# A minibinder for an Anaerovibrio MmcQ/YjbR protein

A loop methionine marks this site on an Anaerovibrio MmcQ/YjbR family DNA-binding protein, beside a hydrophobic helical surface edged with charged residues. All structures and binding outcomes here were computed, not measured.

Target sequence: MTKKQAIEYIRSTYGVEEDYPWDDSDAFVFRHRVSKKWFCLFMDISASYLGIDDDHIITVINMKAPVSMREDLLREDGIYPAYHMSKQHWISLDLRKANKKMLEVLIDMSFKATAMKKDL

Starting 70-residue binder: SMSKAEREFKESLIRLILKEVREKLEAAAAAAGESSSSSSEAIEAILEELEKAMRGMSFRELLRILARLP

Structure prediction before any mutation:
Amino acid sequence: MTKKQAIEYIRSTYGVEEDYPWDDSDAFVFRHRVSKKWFCLFMDISASYLGIDDDHIITVINMKAPVSMREDLLREDGIYPAYHMSKQHWISLDLRKANKKMLEVLIDMSFKATAMKKDL
Amino acid sequence: SMSKAEREFKESLIRLILKEVREKLEAAAAAAGESSSSSSEAIEAILEELEKAMRGMSFRELLRILARLP
């Protein structure tokens, strides 16, 4: 699944558009419409920032998971402790490793894990 | 022990996988010219055994199953 396809999936599925919280970065977030809480963060980073022996720029998606699910998910190839966010609650997915169906399930997990009652 | 949220995410994923597998099995039966009544009984038996097996799996293991479906 490409970066562009992931963006379009989120826009069409959740009825939201990305916004850019930092003036000096191309990183962007998707927020719940009502509460404005983040449920996805997209960043282009060096793969080395995840501990990969590679300096290529990759797209990662930060997503929230329940703590016990997060620990097991970190055993999956392409899933890492979050870069830039709370490592206790968030994961970083290397988009190069994302199967479409897997990514859609993980985005939905993050959407629900970050939702307040009013967002549902 | 498993949290309520984890149980709900796992249950939703099991239902998604069962739906995907049912659709594949029904398409295969239709392609083979099988009657809906005879293929339906066999399909339900398969899905029941699959559901039982999946309830013993973790969320991550279920994600791998979903990713490998054709």

The binder docked through helices 1 and 3, with Phe9, Phe59 and Leu63 covering target residues including Met69, Leu73 and Val105. Each round changed the best binder so far, called the reference, and was judged against it.

## Helix 3 and the Pro66 edge

Round 1 modeled Ala5 to Glu with Leu63 to Phe, and the pair appeared to impair binding severely. Ala5 had grazed target Pro66, while Leu63 had rested on target Met102, Val105 and Leu106. No reliable pose emerged to show which change was responsible.

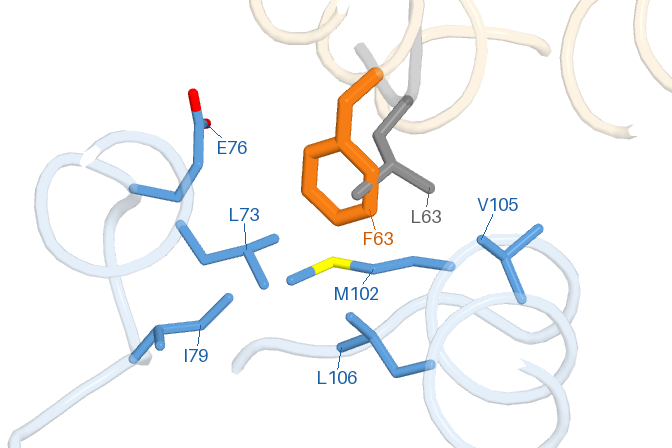
Leu63 to Phe near target Met102, Val105 and Leu106, with the old side chain gray, the new one orange and target residues blue. The close-ups each come from a single predicted structure, whose polar contacts are dashed; the text goes by what most predictions agree on, which may be fewer bonds.

In round 2, the variant with Ser12 to Arg, Glu20 to Gly and Phe59 to Tyr roughly kept the reference's predicted strength and was not adopted. Arg12 reached target Val105, and Tyr59 traded target Leu73 and Val105 for a hydrogen bond to Asp72. Gly20 gave up the salt bridge to target Lys101, so gains and losses may have canceled.

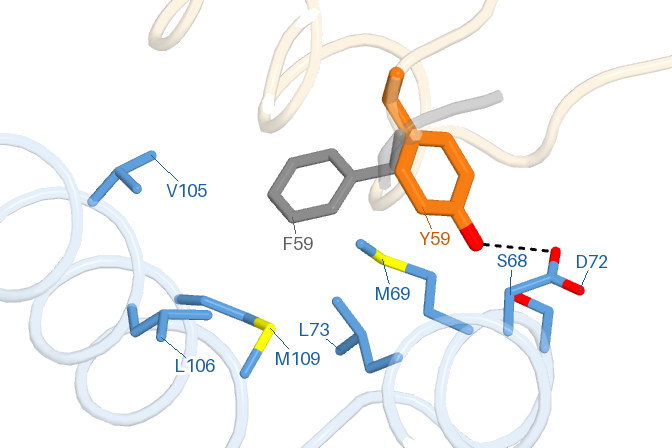
Phe59 to Tyr beside target Met69, Asp72 and Leu73.

Round 3 paired Ala5 to Glu with Glu20 to Gly and ranked far lower for predicted binding, with no dependable pose. Since Gly20 had been tolerated in round 2, suspicion fell on the larger, charged Glu5 beside target Pro66.

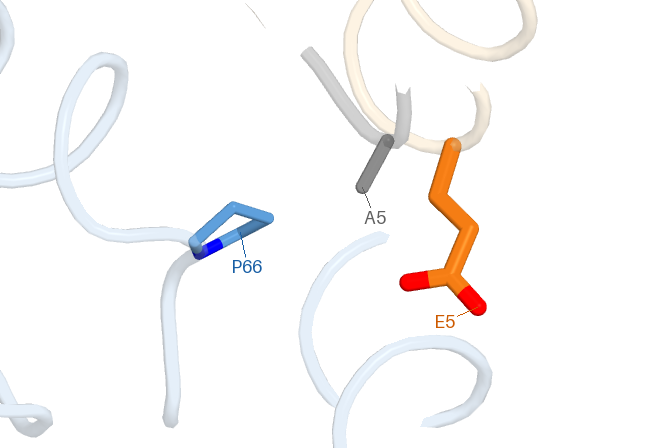
Ala5 to Glu next to target Pro66.

According to the model, round 4's Glu6 to Gln, Phe59 to Tyr and Leu63 to Phe likely enhanced binding, and all three entered the reference. The pose shifted, and Gln6 hydrogen-bonded to the backbone of target Ser68. Tyr59 bonded to target Asp72, while Phe63 kept the leucine's partners and added target Glu76 and Ile79. The larger ring plausibly filled this surface better, though no change was isolated.

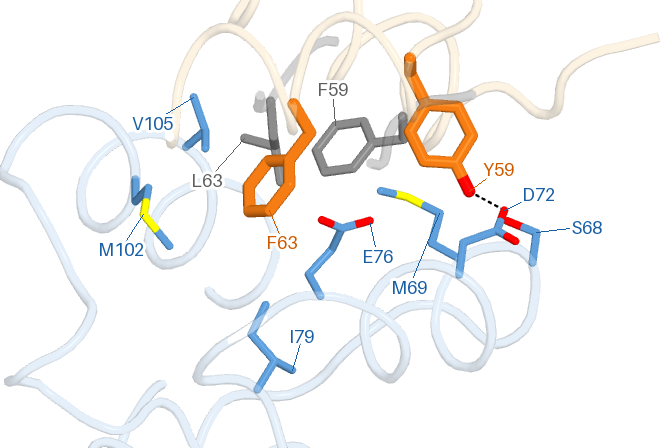
Leu63 to Phe and Phe59 to Tyr among target Met69, Asp72, Glu76, Ile79 and Met102.

## Around Ser68, Met69 and Val105

Round 5 tried Ser12 to Gln and Tyr59 to Ile, which appeared to weaken binding greatly and left the pose uncertain. Ser12 had only skimmed the target. Isoleucine lacks both the ring that lay on target Met69 and the hydroxyl suited to Asp72, making it the likelier cause.

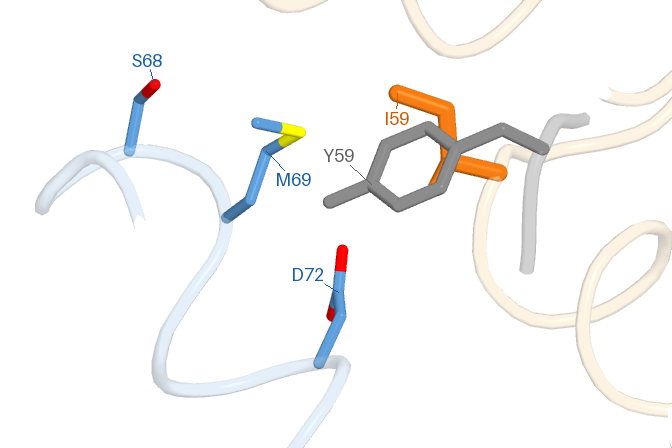
Tyr59 to Ile near target Ser68, Met69 and Asp72.

With Ser3 to Val and Gln6 to Arg in round 6, the modeled interaction lost much of its strength. Arg6 still lay against target Met69, but both hydrogen bonds to target Ser68 disappeared. That loop seemed to need small or medium polar partners.

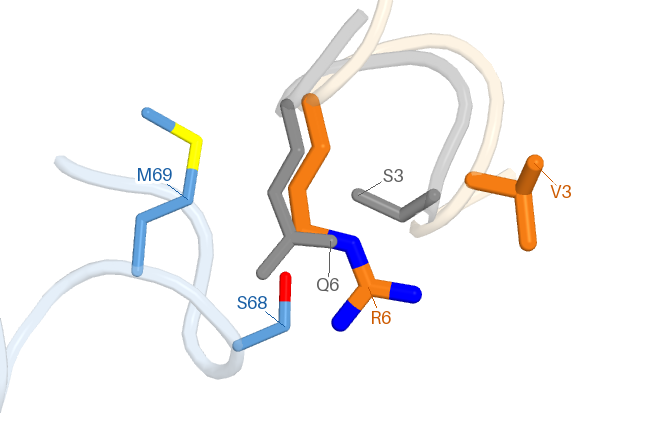
Gln6 to Arg and Ser3 to Val at target Ser68 and Met69.

Round 7 combined Phe9 to Met, Tyr59 to Glu and Phe63 to Ala, and placed far below the reference in predicted binding. No trustworthy pose formed. The rings covering target Met69, Leu73 and Val105 were gone, and Glu59 would have brought negative charge toward target Asp72.

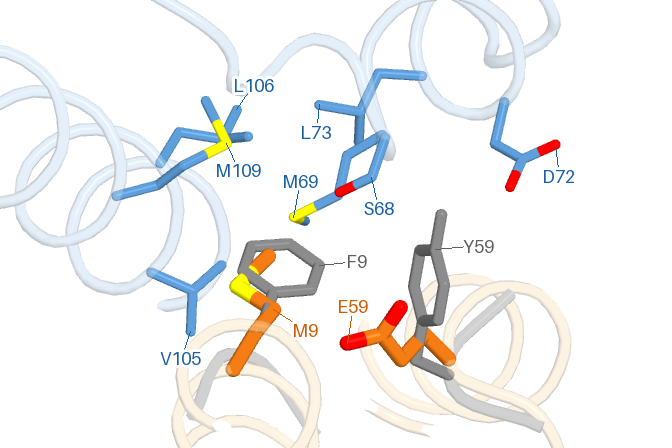
Phe9 to Met and Tyr59 to Glu, laid onto the earlier design's pose, near target Met69, Asp72 and Val105.

In round 8, Phe9 to Leu, Phe63 to Trp and Leu66 to Gln likely diminished binding sharply, and the model could not settle on a pose. Leucine offered target Met69 less surface, tryptophan may have been too bulky, and glutamine put a polar group where Leu66 had met target Val105.

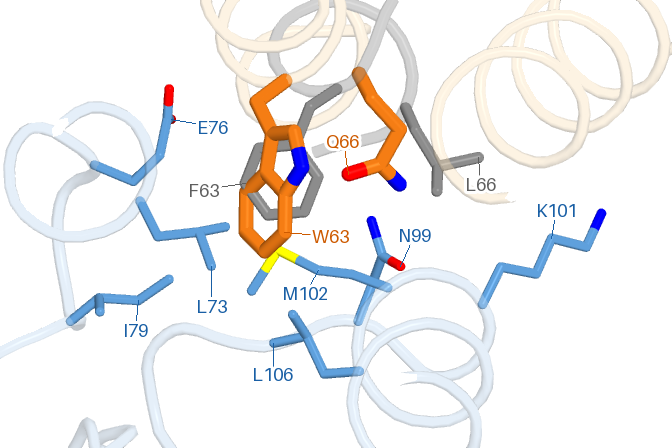
Phe63 to Trp and Leu66 to Gln near target Leu73, Ile79, Lys101 and Met102.

Round 9 modeled Ala5 to Val, Leu13 to Tyr and Leu16 to Gln, which appeared highly damaging to binding. Ala5 had touched target Pro66, and both leucines had touched Val105. Crowding from the bigger residues at 5 and 13 was possible, but no credible pose was available to confirm it.

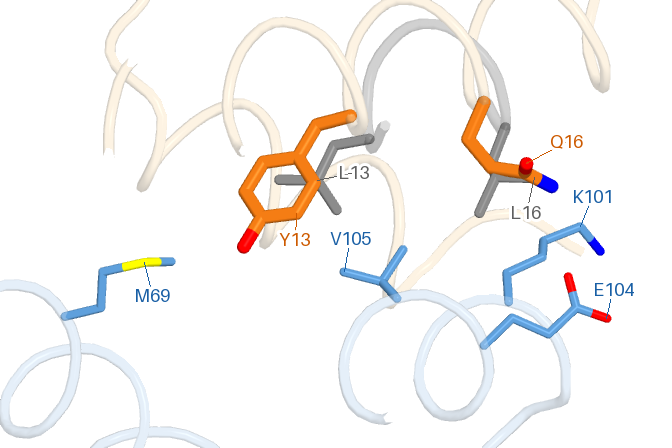
Leu16 to Gln and Leu13 to Tyr near target Lys101, Glu104 and Val105.

Round 10's variant, Phe9 to Glu with Arg64 to Val, lost predicted strength heavily and had no convincing pose. Arg64 had leaned on target Glu76. Phe9 had nestled among target Met69, Leu73, Val105, Leu106 and Met109, probably a costly place to bury a carboxylate.

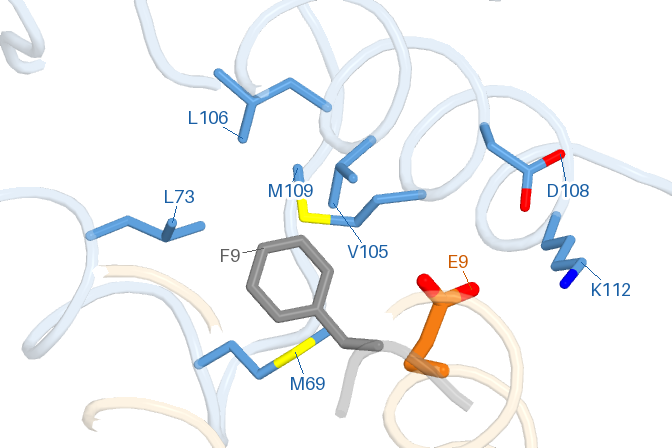
Phe9 to Glu facing target Met69, Leu73, Val105 and Met109.

## The Lys101 side and the central patch

Round 11 brought Leu13 to Ala, Lys19 to Arg and Glu20 to Gly, and ranked about equally for predicted binding, so the reference stayed. Arg19 formed a salt bridge with target Glu104, perhaps offsetting the one Glu20 had made with Lys101. Ala13 scarcely reached target Val105, suggesting that leucine was dispensable there.

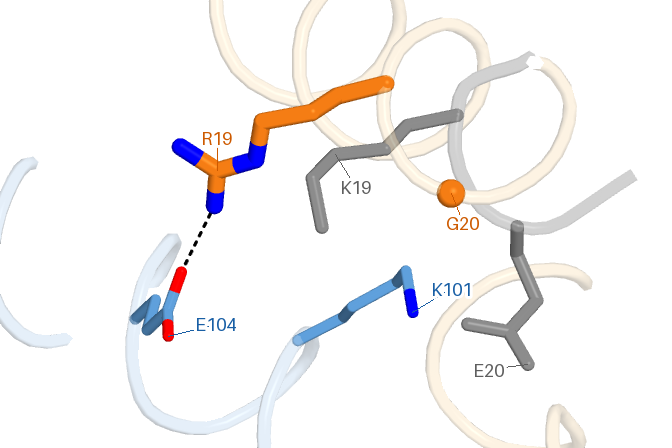
Glu20 to Gly and Lys19 to Arg near target Lys101 and Glu104.

The model indicated that round 12's Phe9 to Leu, Leu16 to Phe and Glu20 to Asp likely cut binding drastically, with no firm pose. Phe16 added bulk beside target Val105, and Asp20 had less reach toward target Lys101. As in round 8, the loss of Phe9's ring was a plausible cause.

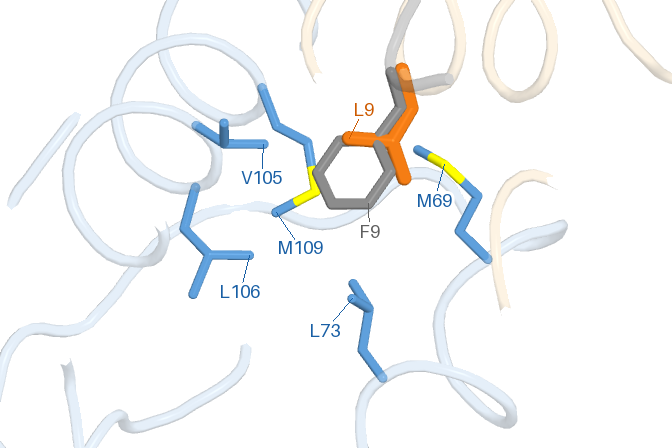
Phe9 to Leu among target Met69, Leu73, Val105 and Met109.

Round 13 tested Ala5 to Asp and Phe63 to Val, which appeared to harm binding badly and gave no reliable placement. An acid again replaced the alanine beside target Pro66, and valine was probably too short to span target Ile79, Met102 and Leu106.

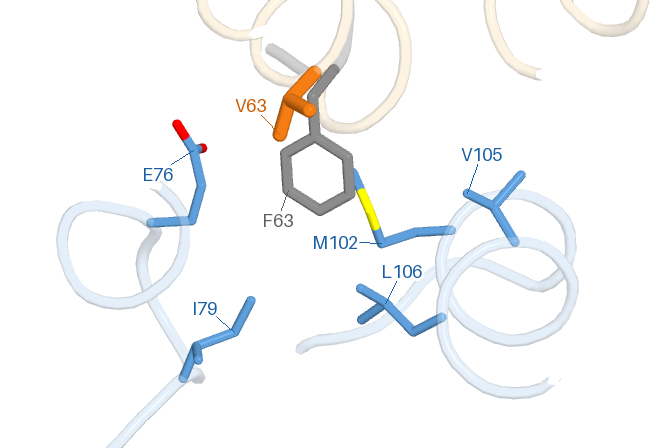
Phe63 to Val near target Glu76, Ile79, Met102 and Leu106.

With Glu20 to Lys and Leu66 to Ser in round 14, the computed interaction became far weaker. Lys20 set a like charge against target Lys101 in place of a salt bridge. Ser66 made a backbone hydrogen bond to target Asn99 but lost the leucine's packing on Lys101 and Val105.

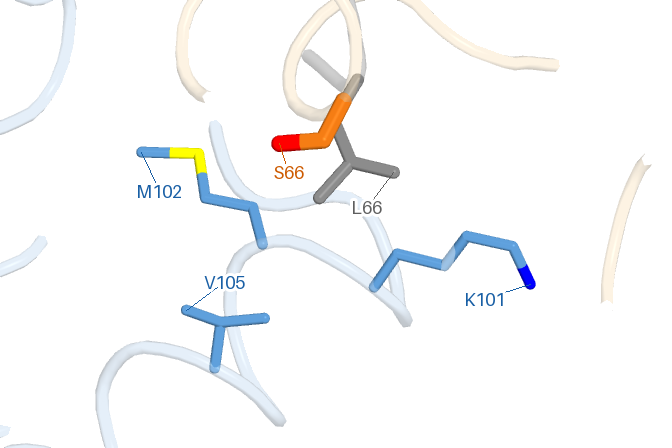
Leu66 to Ser beside target Lys101, Met102 and Val105.

## The polar rim and the Asn99 loop

Round 15 introduced Ser3 to Thr, Ser12 to Arg and Leu16 to Ala, ranked higher for predicted binding, and became the reference. Thr3 kept the hydrogen bond to target Ser68 and added packing. Arg12 lay across target Val105 and formed a salt bridge with Asp108, possibly outweighing the contacts lost by shrinking Leu16.

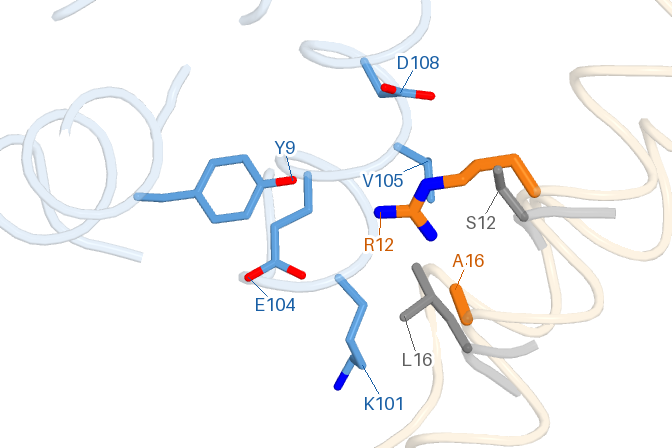
Ser12 to Arg and Leu16 to Ala near target Glu104, Val105 and Asp108.

In round 16, Glu8 to Arg and Leu13 to Ala likely improved binding in the model, and both were kept. Arg8 only brushed target Lys112 and Ala13 largely withdrew from Val105, so their own contacts did not explain the gain. Binder Leu66 and Ala67 newly touched target Met102, perhaps reflecting closer seating of helix 3.

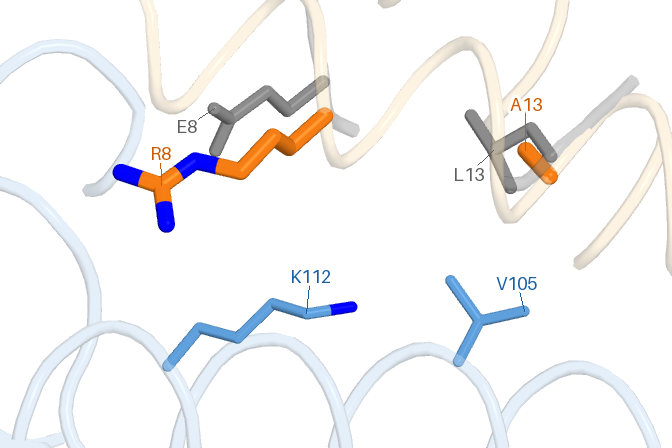
Leu13 to Ala and Glu8 to Arg near target Val105 and Lys112.

Round 17 modeled Thr3 to Val, Phe9 to Tyr and Arg60 to Asn, which appeared to reduce binding steeply and left the pose unresolved. The changes removed the hydroxyl serving target Ser68 and the charge paired with Asp72. They also added a hydroxyl on the hydrophobic patch around target Met109.

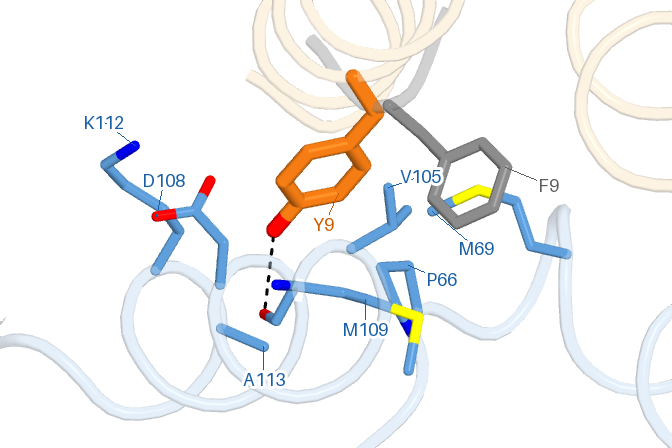
Phe9 to Tyr near target Met69, Val105 and Met109.

Round 18's variant, Lys19 to Ser with Ala67 to Val, gained predicted strength and took over as the reference. Ser19 replaced a likely repulsion from target Lys101 with a hydrogen bond, and binder Glu23 formed a salt bridge to that lysine. Val67 kept alanine's contacts with target Glu76, Asn99 and Met102, perhaps filling the space more snugly.

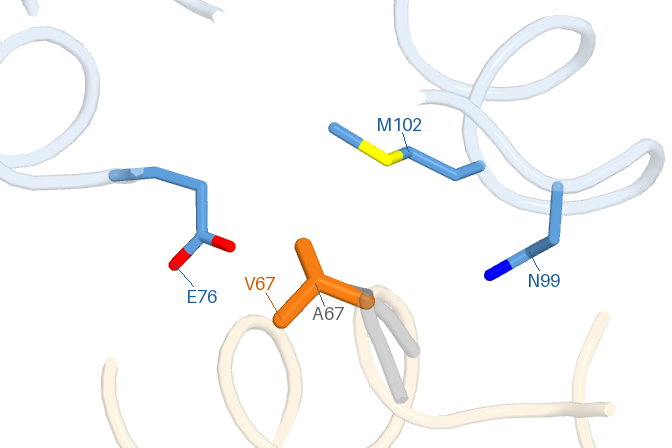
Ala67 to Val among target Glu76, Asn99 and Met102.

Round 19 paired Glu20 to Lys with Leu66 to Phe and fell far behind in predicted binding. Lys20 lost contact with target Lys101, consistent with charge repulsion. Phe66 kept the leucine's packing partners but lost the backbone hydrogen bond to target Asn99.

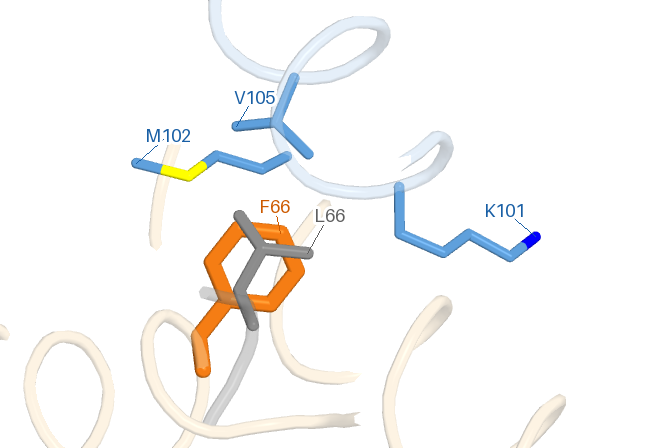
Leu66 to Phe beside target Lys101, Met102 and Val105.

## The whole interface

The best design came from round 18, with a confidently modeled interface and far better predicted binding than the start.

Final sequence: SMTKAQRRFKERAIRAILSEVREKLEAAAAAAGESSSSSSEAIEAILEELEKAMRGMSYRELFRILVRLP

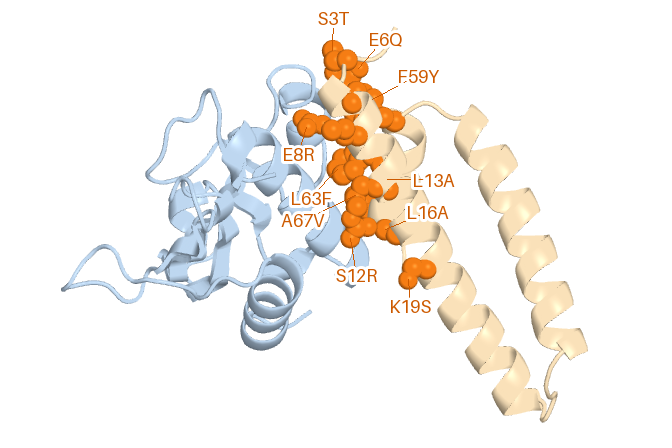
The final complex, with the target pale blue, the binder pale orange and side chains that differ from the start as orange spheres.

Changes always came in groups, so preferences at single positions remained inferences. In the center, the predictions favored binder Phe9 on target Met69, Val105 and Met109, Phe63 on Leu73 and Glu76, and Leu66 with Val67 on Met102. Tyr59 joined this core to the rim by covering target Met69 and bonding to Asp72.

At the rim, they favored Thr3 and Gln6 for target Ser68, Arg60 for Asp72, Arg12 toward Asp108, and neutral or acidic residues at 19, 20 and 23 around Lys101. Alanine suited binder positions 5, 13 and 16.

The predictions argued against anything larger or acidic at binder position 5, lysine at 20, replacing Phe9 or Leu66, nonaromatic residues at 59, and very small side chains or tryptophan at 63.